Recognition of monoamine oxidase by a helical minibinder

An arginine in a loop of monoamine oxidase stood out at the site studied here, a lone positive charge on a surface rich in proline, alanine and glycine. A 64-residue minibinder laid two helices against this surface. Substitutions in the binder were tried one at a time, each on the best design so far, called the template. All structures and effects were computed, and none was confirmed by experiment.

Target sequence: MNTTGLYYEDVVLDEDRKSATRPVTPADIRAFCELTEDFHPLHTDAAYAQSRGFPGLIAHGLYGLALMEGLKTSLKLYENTSIASLGWDQVRFILPLLAGDVVHVVFRVTGKRLSSRAGRGVLTEDVRLVNQRGEIVIQAQHAALVLTRGPAGSD

Starting binder sequence: GVDDIPKELPTTAEGFGEYYQELLAVLEEIVADPDDPDYEEKLEELSERFTRFYDRWAEFRRAQ

Computed backbone of the complex, before any changes:
């Protein structure tokens, strides 16, 4: 396993990174229902989902967003340098996330700025969940707080 | 297995429901054995079957 995470200074802007793929399964959708108490029939009843214009069971949009974070984390880019997720912004659910889809994450860091607190900086990321057809299912921005190699504002 | 799924895509609302349940059952069978040396190949093949099913369902919906 890689034990070295990227520090703020190591990050290259505007370079795409991709995760491994993951299938979306009925078991995962059901587990998310149970975890979150969201048992809306779109996520539990395929006939209902079809009556509403979807081809079958759909996953929660928030499951897709959670998976975007998890698949990024699995790359371990910031494993020893990450301090916190600062938030997700401009989340757009563009296409339904369907049982049977095989998805992966594509993301890039689009900006970075030093924090006013020493030893840390903020990365702004564009993050996309992409299906087996190459279509963007979810798009969002994410802000991450990571360690610097040296104190903020120091030369 | 993927070979258990009928080769002909459905043409009726009831057929779509039945076909979909077979796709889901095979998906759950495949993901239950991630150590299968053919796991990635089977998953890719099944994903293609889901894709063709969804495209046919969209066609069916437009004709209604």
């Amino acid at each position: 396993m890689n034990t070295t995470g990227l520090y703020y200074e190591d990050v290259v802007l505007d370079e795409d990174r991709k995760s491994a793929t993951r299938p979306v399964t009925p078991a995962d959708i059901r587990a998310f229902c149970e975890l979150t108490e969201d048992f809306h029939p779109l996520h539990t009843d395929a006939a209902y989902a079809q009556s509403r214009g979807f081809p079958g069971l759909i996953a929660h949009g928030l499951y897709g967003l959670a998976l975007m974070e998890g698949l990024k984390t699995s790359l371990k880019l910031y494993e020893n340098t990450s301090i916190a997720s600062l938030g997700w912004d401009q989340v757009r659910f563009i296409l339904p996330l369907l049982a049977g889809d095989v998805v992966h994450v594509v993301f890039r860091v689009t900006g970075k700025r030093l924090s006013s607190r020493a030893g840390r900086g903020v990365l702004t990321e564009d993050v996309r969940l992409v299906n087996q057809r190459g279509e963007i299912v979810i798009q969002a921005q994410h802000a991450a707080l990571v360690l610097t190699r040296g104190p903020a504002g120091s030369d | 297995g993927v070979d258990d799924i009928p080769k002909e895509l459905p043409t009726t609302a009831e057929g779509f429901g039945e076909y979909y349940q077979e796709l889901l059952a095979v998906l759950e069978e495949i993901v239950a054995d991630p150590d299968d040396p053919d796991y990635e190949e089977k998953l890719e093949e099944l994903s293609e079957r889901f894709t063709r099913f969804y495209d046919r369902w969209a066609e069916f919906r437009r004709a209604q």

In the starting model, the binder's first helix ran from Y20, beside target A46, G56 and L57, to L24, L27, E28 and V31, which covered the target stretch from P23 to A27. The second helix placed L43 on target P23 and V102, F50 and Y54 by the target loop around A99, T51 and D55 beside target R133, and W57 on target F54 and P55.

Following Y20S, the predicted affinity decreased relative to the starting template. The tyrosine had packed against target A46 and G56 and formed a hydrogen bond to the backbone of target L57. Serine kept no stable contact, probably because its hydroxyl sat on too short a side chain to cross the gap. A new backbone hydrogen bond from binder T51 to target R133 did not make up the difference.

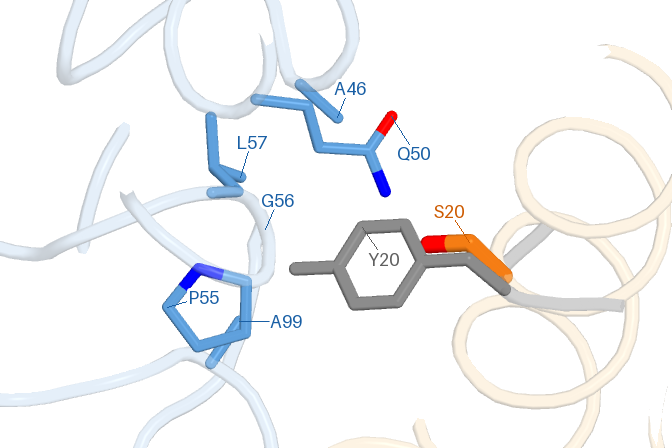
Y20S is shown with the old side chain in gray, the new one in orange and target residues, including A46, G56 and L57, in blue. In every panel, a dashed line is a polar contact in that particular model; the text counts only contacts that most of the models share.

T51D, in the second helix, was predicted to be affinity-neutral. Threonine had hydrogen-bonded to target Q132 and rested against target R133. Aspartate kept both interactions, packed against Q132 as well, and added a salt bridge and a backbone hydrogen bond to R133. The cost of stripping water from a carboxylate may have offset these additions. The template kept its threonine.

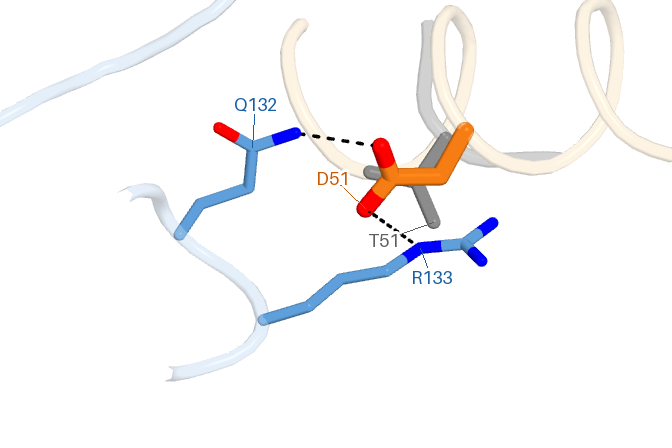
T51D is shown beside target Q132 and R133.

Y20M gave a worse binder in the prediction. Methionine only grazed target P55 and G56, and the packing on target A46 and the bond to the L57 backbone were gone. A long, flexible, nonpolar chain seemed a poor substitute for a rigid ring with a polar tip.

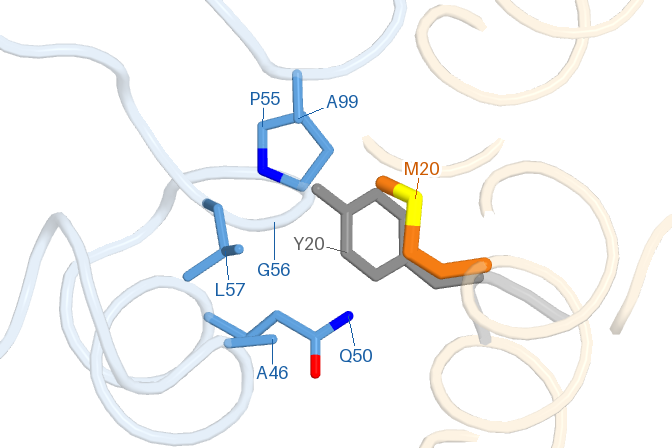
Y20M is shown with target A46, P55, G56 and L57.

The computed outcome for Y20F, compared with the template, was a loss. Phenylalanine retained the ring but lacked the hydroxyl, which suggested that tyrosine's hydrogen bond to the target L57 backbone mattered. The binder could not be placed with confidence, however, so the new contacts were unknown and this reading remained tentative.

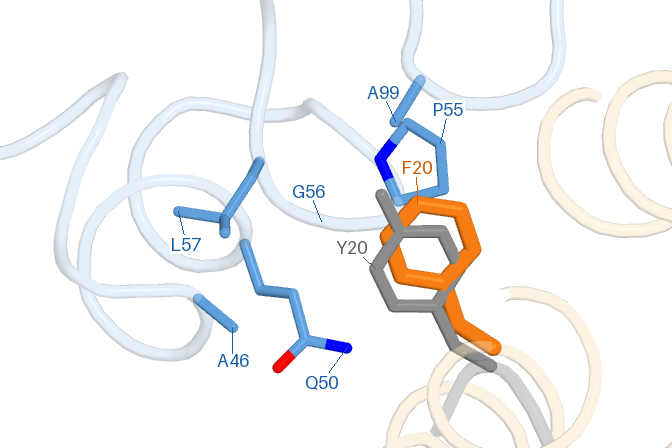
Y20F is shown with target A46, G56 and L57.

With L43W, in the second helix, the modelled affinity fell below that of the template. Leucine had sat against target P23 and V102. Tryptophan held these contacts and extended to target T25 and G100, while binder S47 gained a hydrogen bond to the G100 backbone. On the binder's first helix, however, E28 lost its packing on target P26, and V31 came away from target P23 and T25. The bulky indole appeared to make room for itself at the neighboring helix's expense.

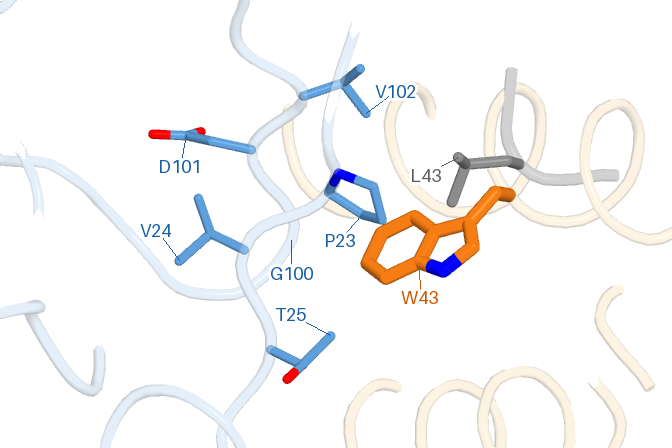
L43W is shown with target P23, T25, G100 and V102.

L43Y was computed to be affinity-reducing. Tyrosine stayed against target V102 and hydrogen-bonded to target T21, and binder S47 again bonded to the target G100 backbone. Yet neither position 43 nor binder V31 now packed on target P23. Both aromatic replacements had disturbed nearby packing, suggesting that the smaller leucine fitted this space better, and it stayed in the template.

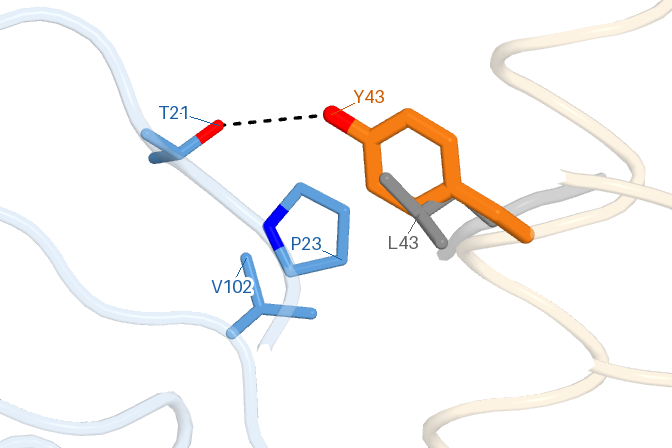
L43Y is shown with target T21, P23 and V102.

G17L, in the first helix, produced a better predicted binder. Glycine had made only glancing contact with target Q50, whereas leucine lay against A46 and A47 in a helix of the target. Binder W57 also gained a hydrogen bond to the backbone of target G53. Leucine probably helped by covering the alanine methyl groups, and replacing a glycine may also have steadied the binder helix. This design became the template.

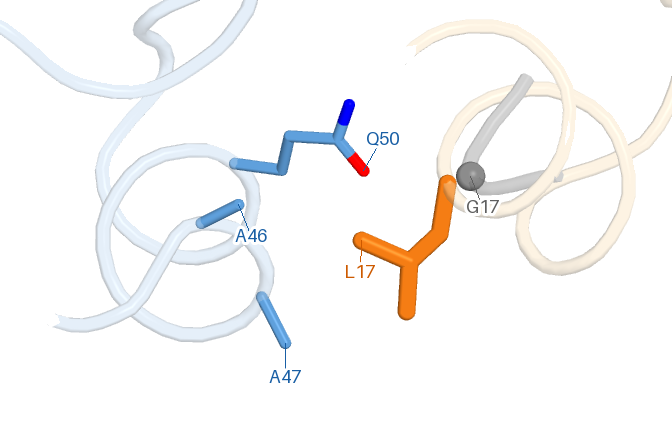
G17L is shown with target A46, A47 and Q50.

For L17V, the predicted result against the new template was a loss. Valine gave up the packing on target A46 and A47 and merely brushed Q50, and the bond from binder W57 to target G53 disappeared. The contacts thus resembled those seen with glycine. Nonpolar character alone was apparently insufficient without the reach of leucine, which was retained.

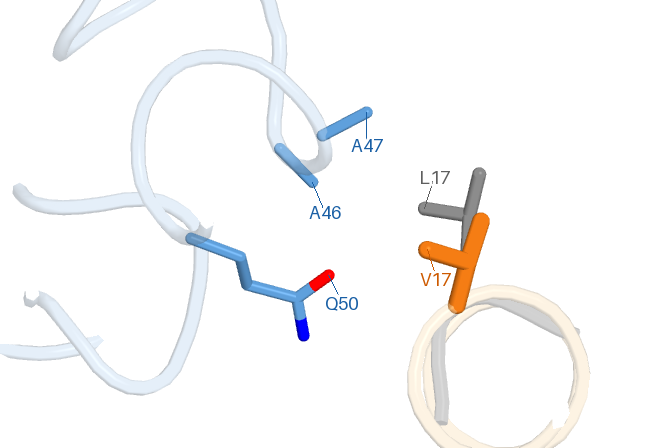
L17V is shown with target A46, A47 and Q50.

After A13Y, the predicted affinity was maintained at about the template's level. This position lay one helical turn before binder L17, at the margin of the interface. Alanine had scarcely met target Q50, and the much larger tyrosine did no more. Binder R61 lost its packing on target G53 without evident cost. The substitution was not carried forward.

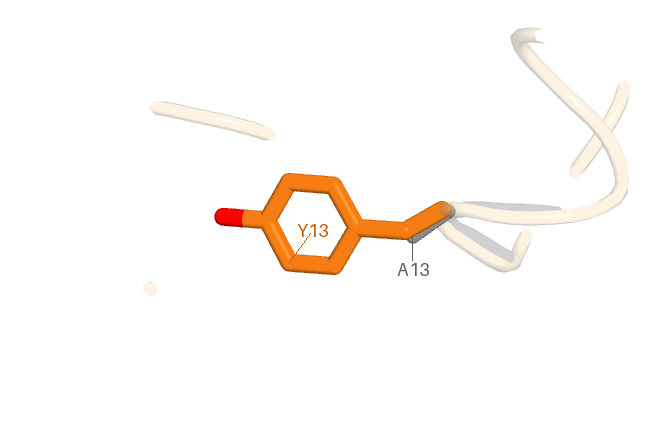
A13Y is shown with no target residue close enough to be drawn.

F50G, in the second helix, was affinity-reducing in the model. In this template the phenylalanine rested on target G100, and glycine left no lasting contact there. New packing of binder L17 on target Q50 and of binder L24 on target A99 did not compensate. A target glycine leaves its backbone open to a flat ring, so the loss plausibly came from uncovering that surface, perhaps along with a less stable binder helix.

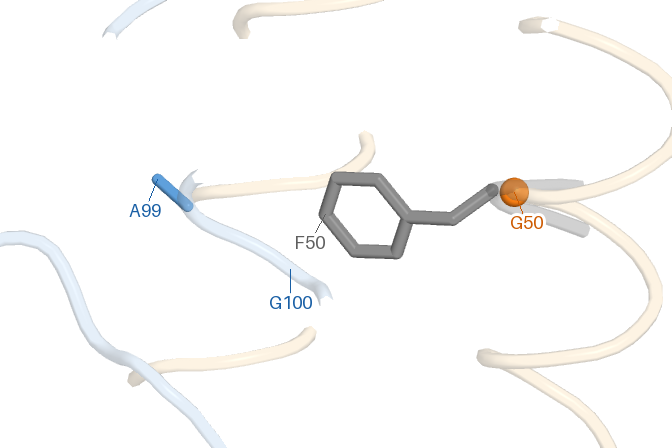
F50G is shown with target A99 and G100.

R61K brought essentially no change in predicted binding. Arginine, near the end of the second helix, had leaned on target G53, while lysine kept the positive charge but hardly reached that residue. As in the A13Y design, this peripheral contact seemed to contribute little. The template was unchanged.

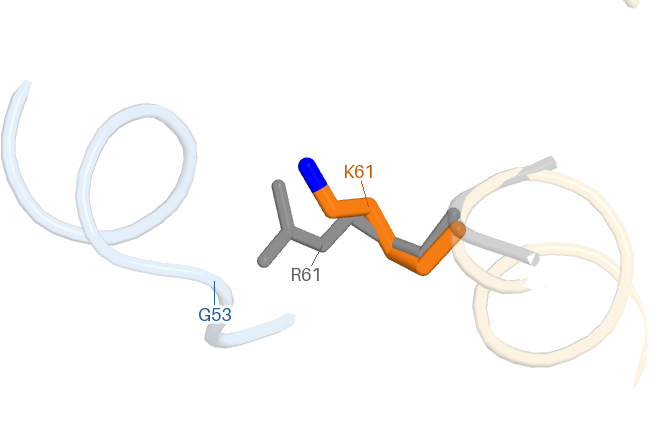
R61K is shown beside target G53.

The computed outcome for Y20M, now made on the template containing L17, was a large loss. Methionine again skimmed target P55 and G56 in place of tyrosine's packing on A46 and G56 and its bond to the L57 backbone. Binder L43 also parted from target V102, although binder L24 gained contact with target A99. The neighboring leucine at position 17 had evidently not made the tyrosine dispensable.

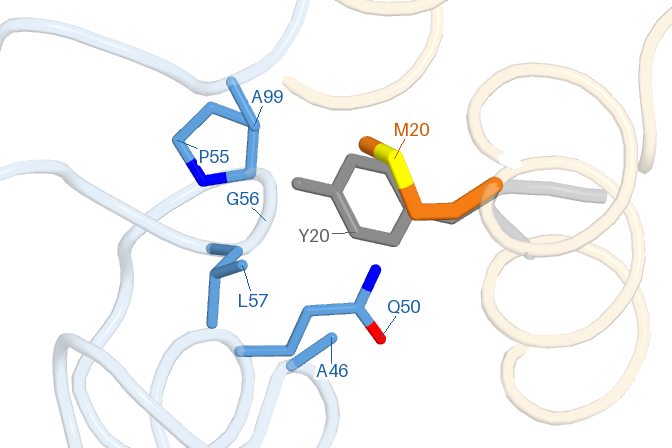
Y20M is shown with target A46, P55, G56, L57 and A99.

Following T51N, the predicted affinity increased over the template. Here threonine had only packed against target R133. Asparagine preserved that contact, hydrogen-bonded to target Q132 and R133, and added a backbone hydrogen bond to R133, while binder L24 settled against target A99. An amide can both donate and accept hydrogen bonds and is cheaper to desolvate than a carboxylate. That might explain the contrast with aspartate, although the two were tried on different templates. The design carrying G17L/T51N became the template.

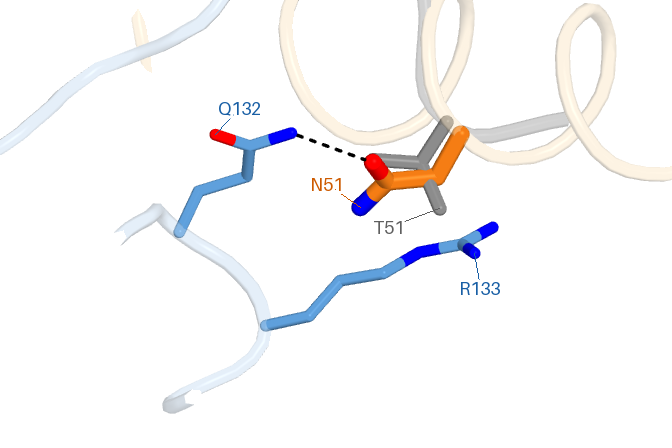
T51N is shown beside target Q132 and R133.

K7L was modelled as affinity-neutral. The position lay in the loop ahead of the binder's first helix, and neither lysine nor leucine made a persistent contact with the target. The added nonpolar surface presumably had nothing to cover, and lysine was kept.

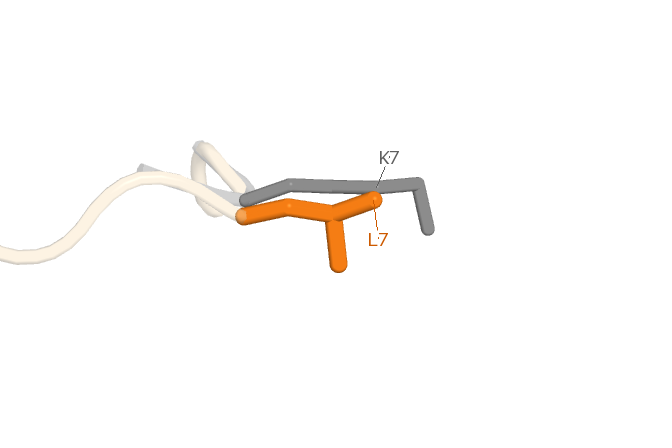
K7L is shown with no target residue near enough to appear.

R52E left predicted binding about where it was. Arginine, next to N51 in the binder's second helix, had been in marginal contact with target R133. Reversing the charge could in principle have turned repulsion into attraction, but glutamate formed no stable contact at all. The position was probably poorly oriented for a salt bridge, and the substitution was not adopted.

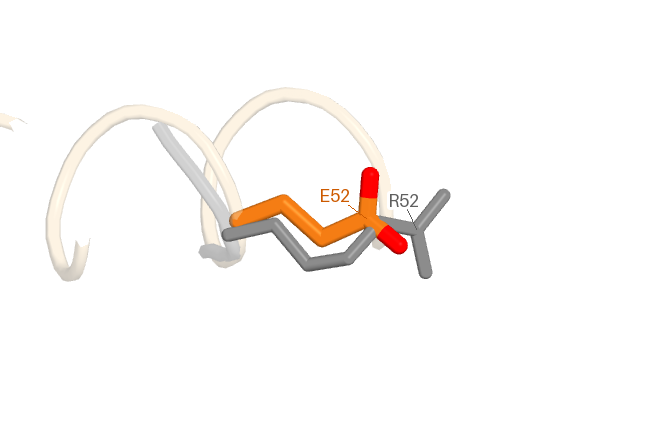
R52E is shown with no target residue within drawing distance.

For Y54F, in the second helix, the predicted outcome relative to the template was a gain. Tyrosine had packed against target P55 and L98 and hydrogen-bonded to target D101 and the A99 backbone. Phenylalanine kept the packing and gave up those bonds, while binder Y20 gained packing on target L57. The contacts did not fully explain the gain. Possibly the hydroxyl had cost more to bury than its bonds returned, or its removal let Y20 seat more closely. The substitution joined the template.

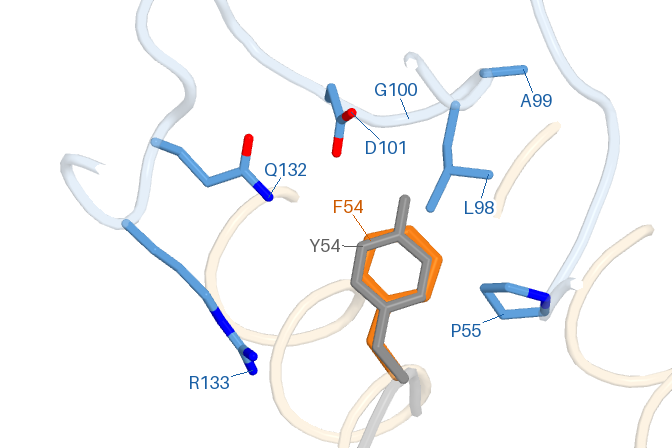
Y54F is shown with target P55, L98, A99 and D101.

With V31A, late in the first helix, the expected affinity was roughly maintained. Valine had covered target P23 and T25, whereas alanine only just reached T25. This packing therefore seemed to matter little, which suggested that its loss was not the whole reason the aromatic residues at binder position 43 had fared worse. The template kept valine.

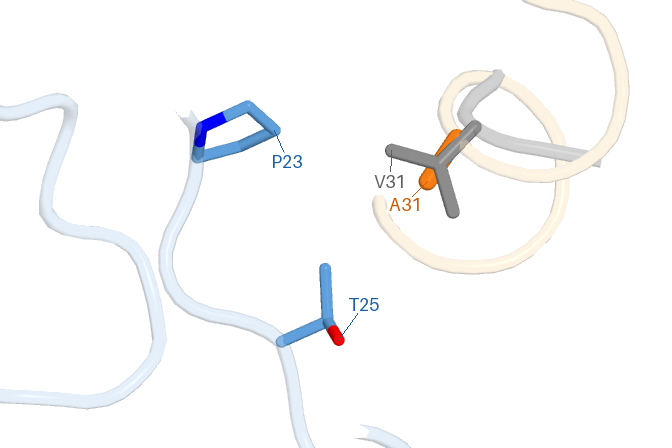
V31A is shown with target P23 and T25.

The best design overall carried G17L/T51N/Y54F. It was predicted to bind far better than the starting design, and its interface was modelled with confidence.

Final binder sequence: GVDDIPKELPTTAEGFLEYYQELLAVLEEIVADPDDPDYEEKLEELSERFNRFFDRWAEFRRAQ

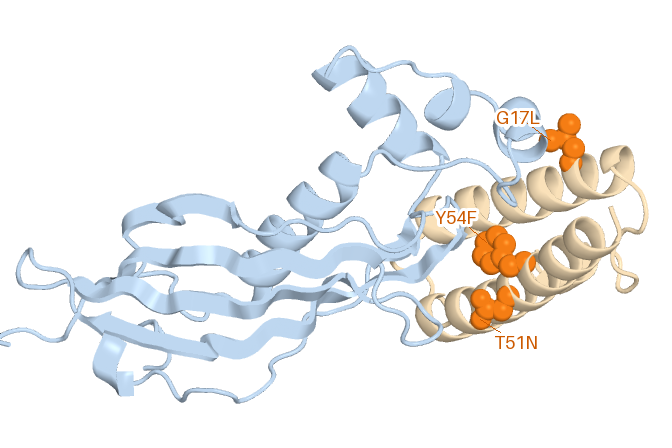
The whole final complex is shown with the target in pale blue, the binder in pale orange and the side chains changed by G17L/T51N/Y54F as orange spheres.

Taken together, the predictions favored a binder that covered the target's small nonpolar residues closely and placed its polar groups selectively. Tyrosine was preferred to every replacement tried at binder position 20. In the final model it packed on target A46, G56 and L57 and hydrogen-bonded to the backbones of target L57 and A99. Binder position 17 called for a nonpolar side chain long enough to reach target A46 and A47, as leucine was. On the binder's second helix, the favored residues were leucine at 43 against target P23 and V102, phenylalanine at 50 over target G100, asparagine at 51 for target Q132 and R133, and phenylalanine at 54 against target P55 and L98.

Other contacts completed the modelled interface but were never tested by substitution. Binder L24, L27 and E28 lay along target T25 to A27, binder F53 and W57 met the target loop around P55, and binder D55 formed a salt bridge with target R133.

The predictions argued against shortening the side chains at binder positions 17 and 50, replacing the tyrosine at 20, putting a large aromatic ring at 43, or keeping the hydroxyl at 54. They were largely indifferent to the substitutions tried at 7, 13, 31, 52 and 61. An added hydrogen bond or salt bridge was no guarantee of higher predicted affinity, and the same hydroxyl that was favored on the ring at position 20 was better left off the ring at position 54.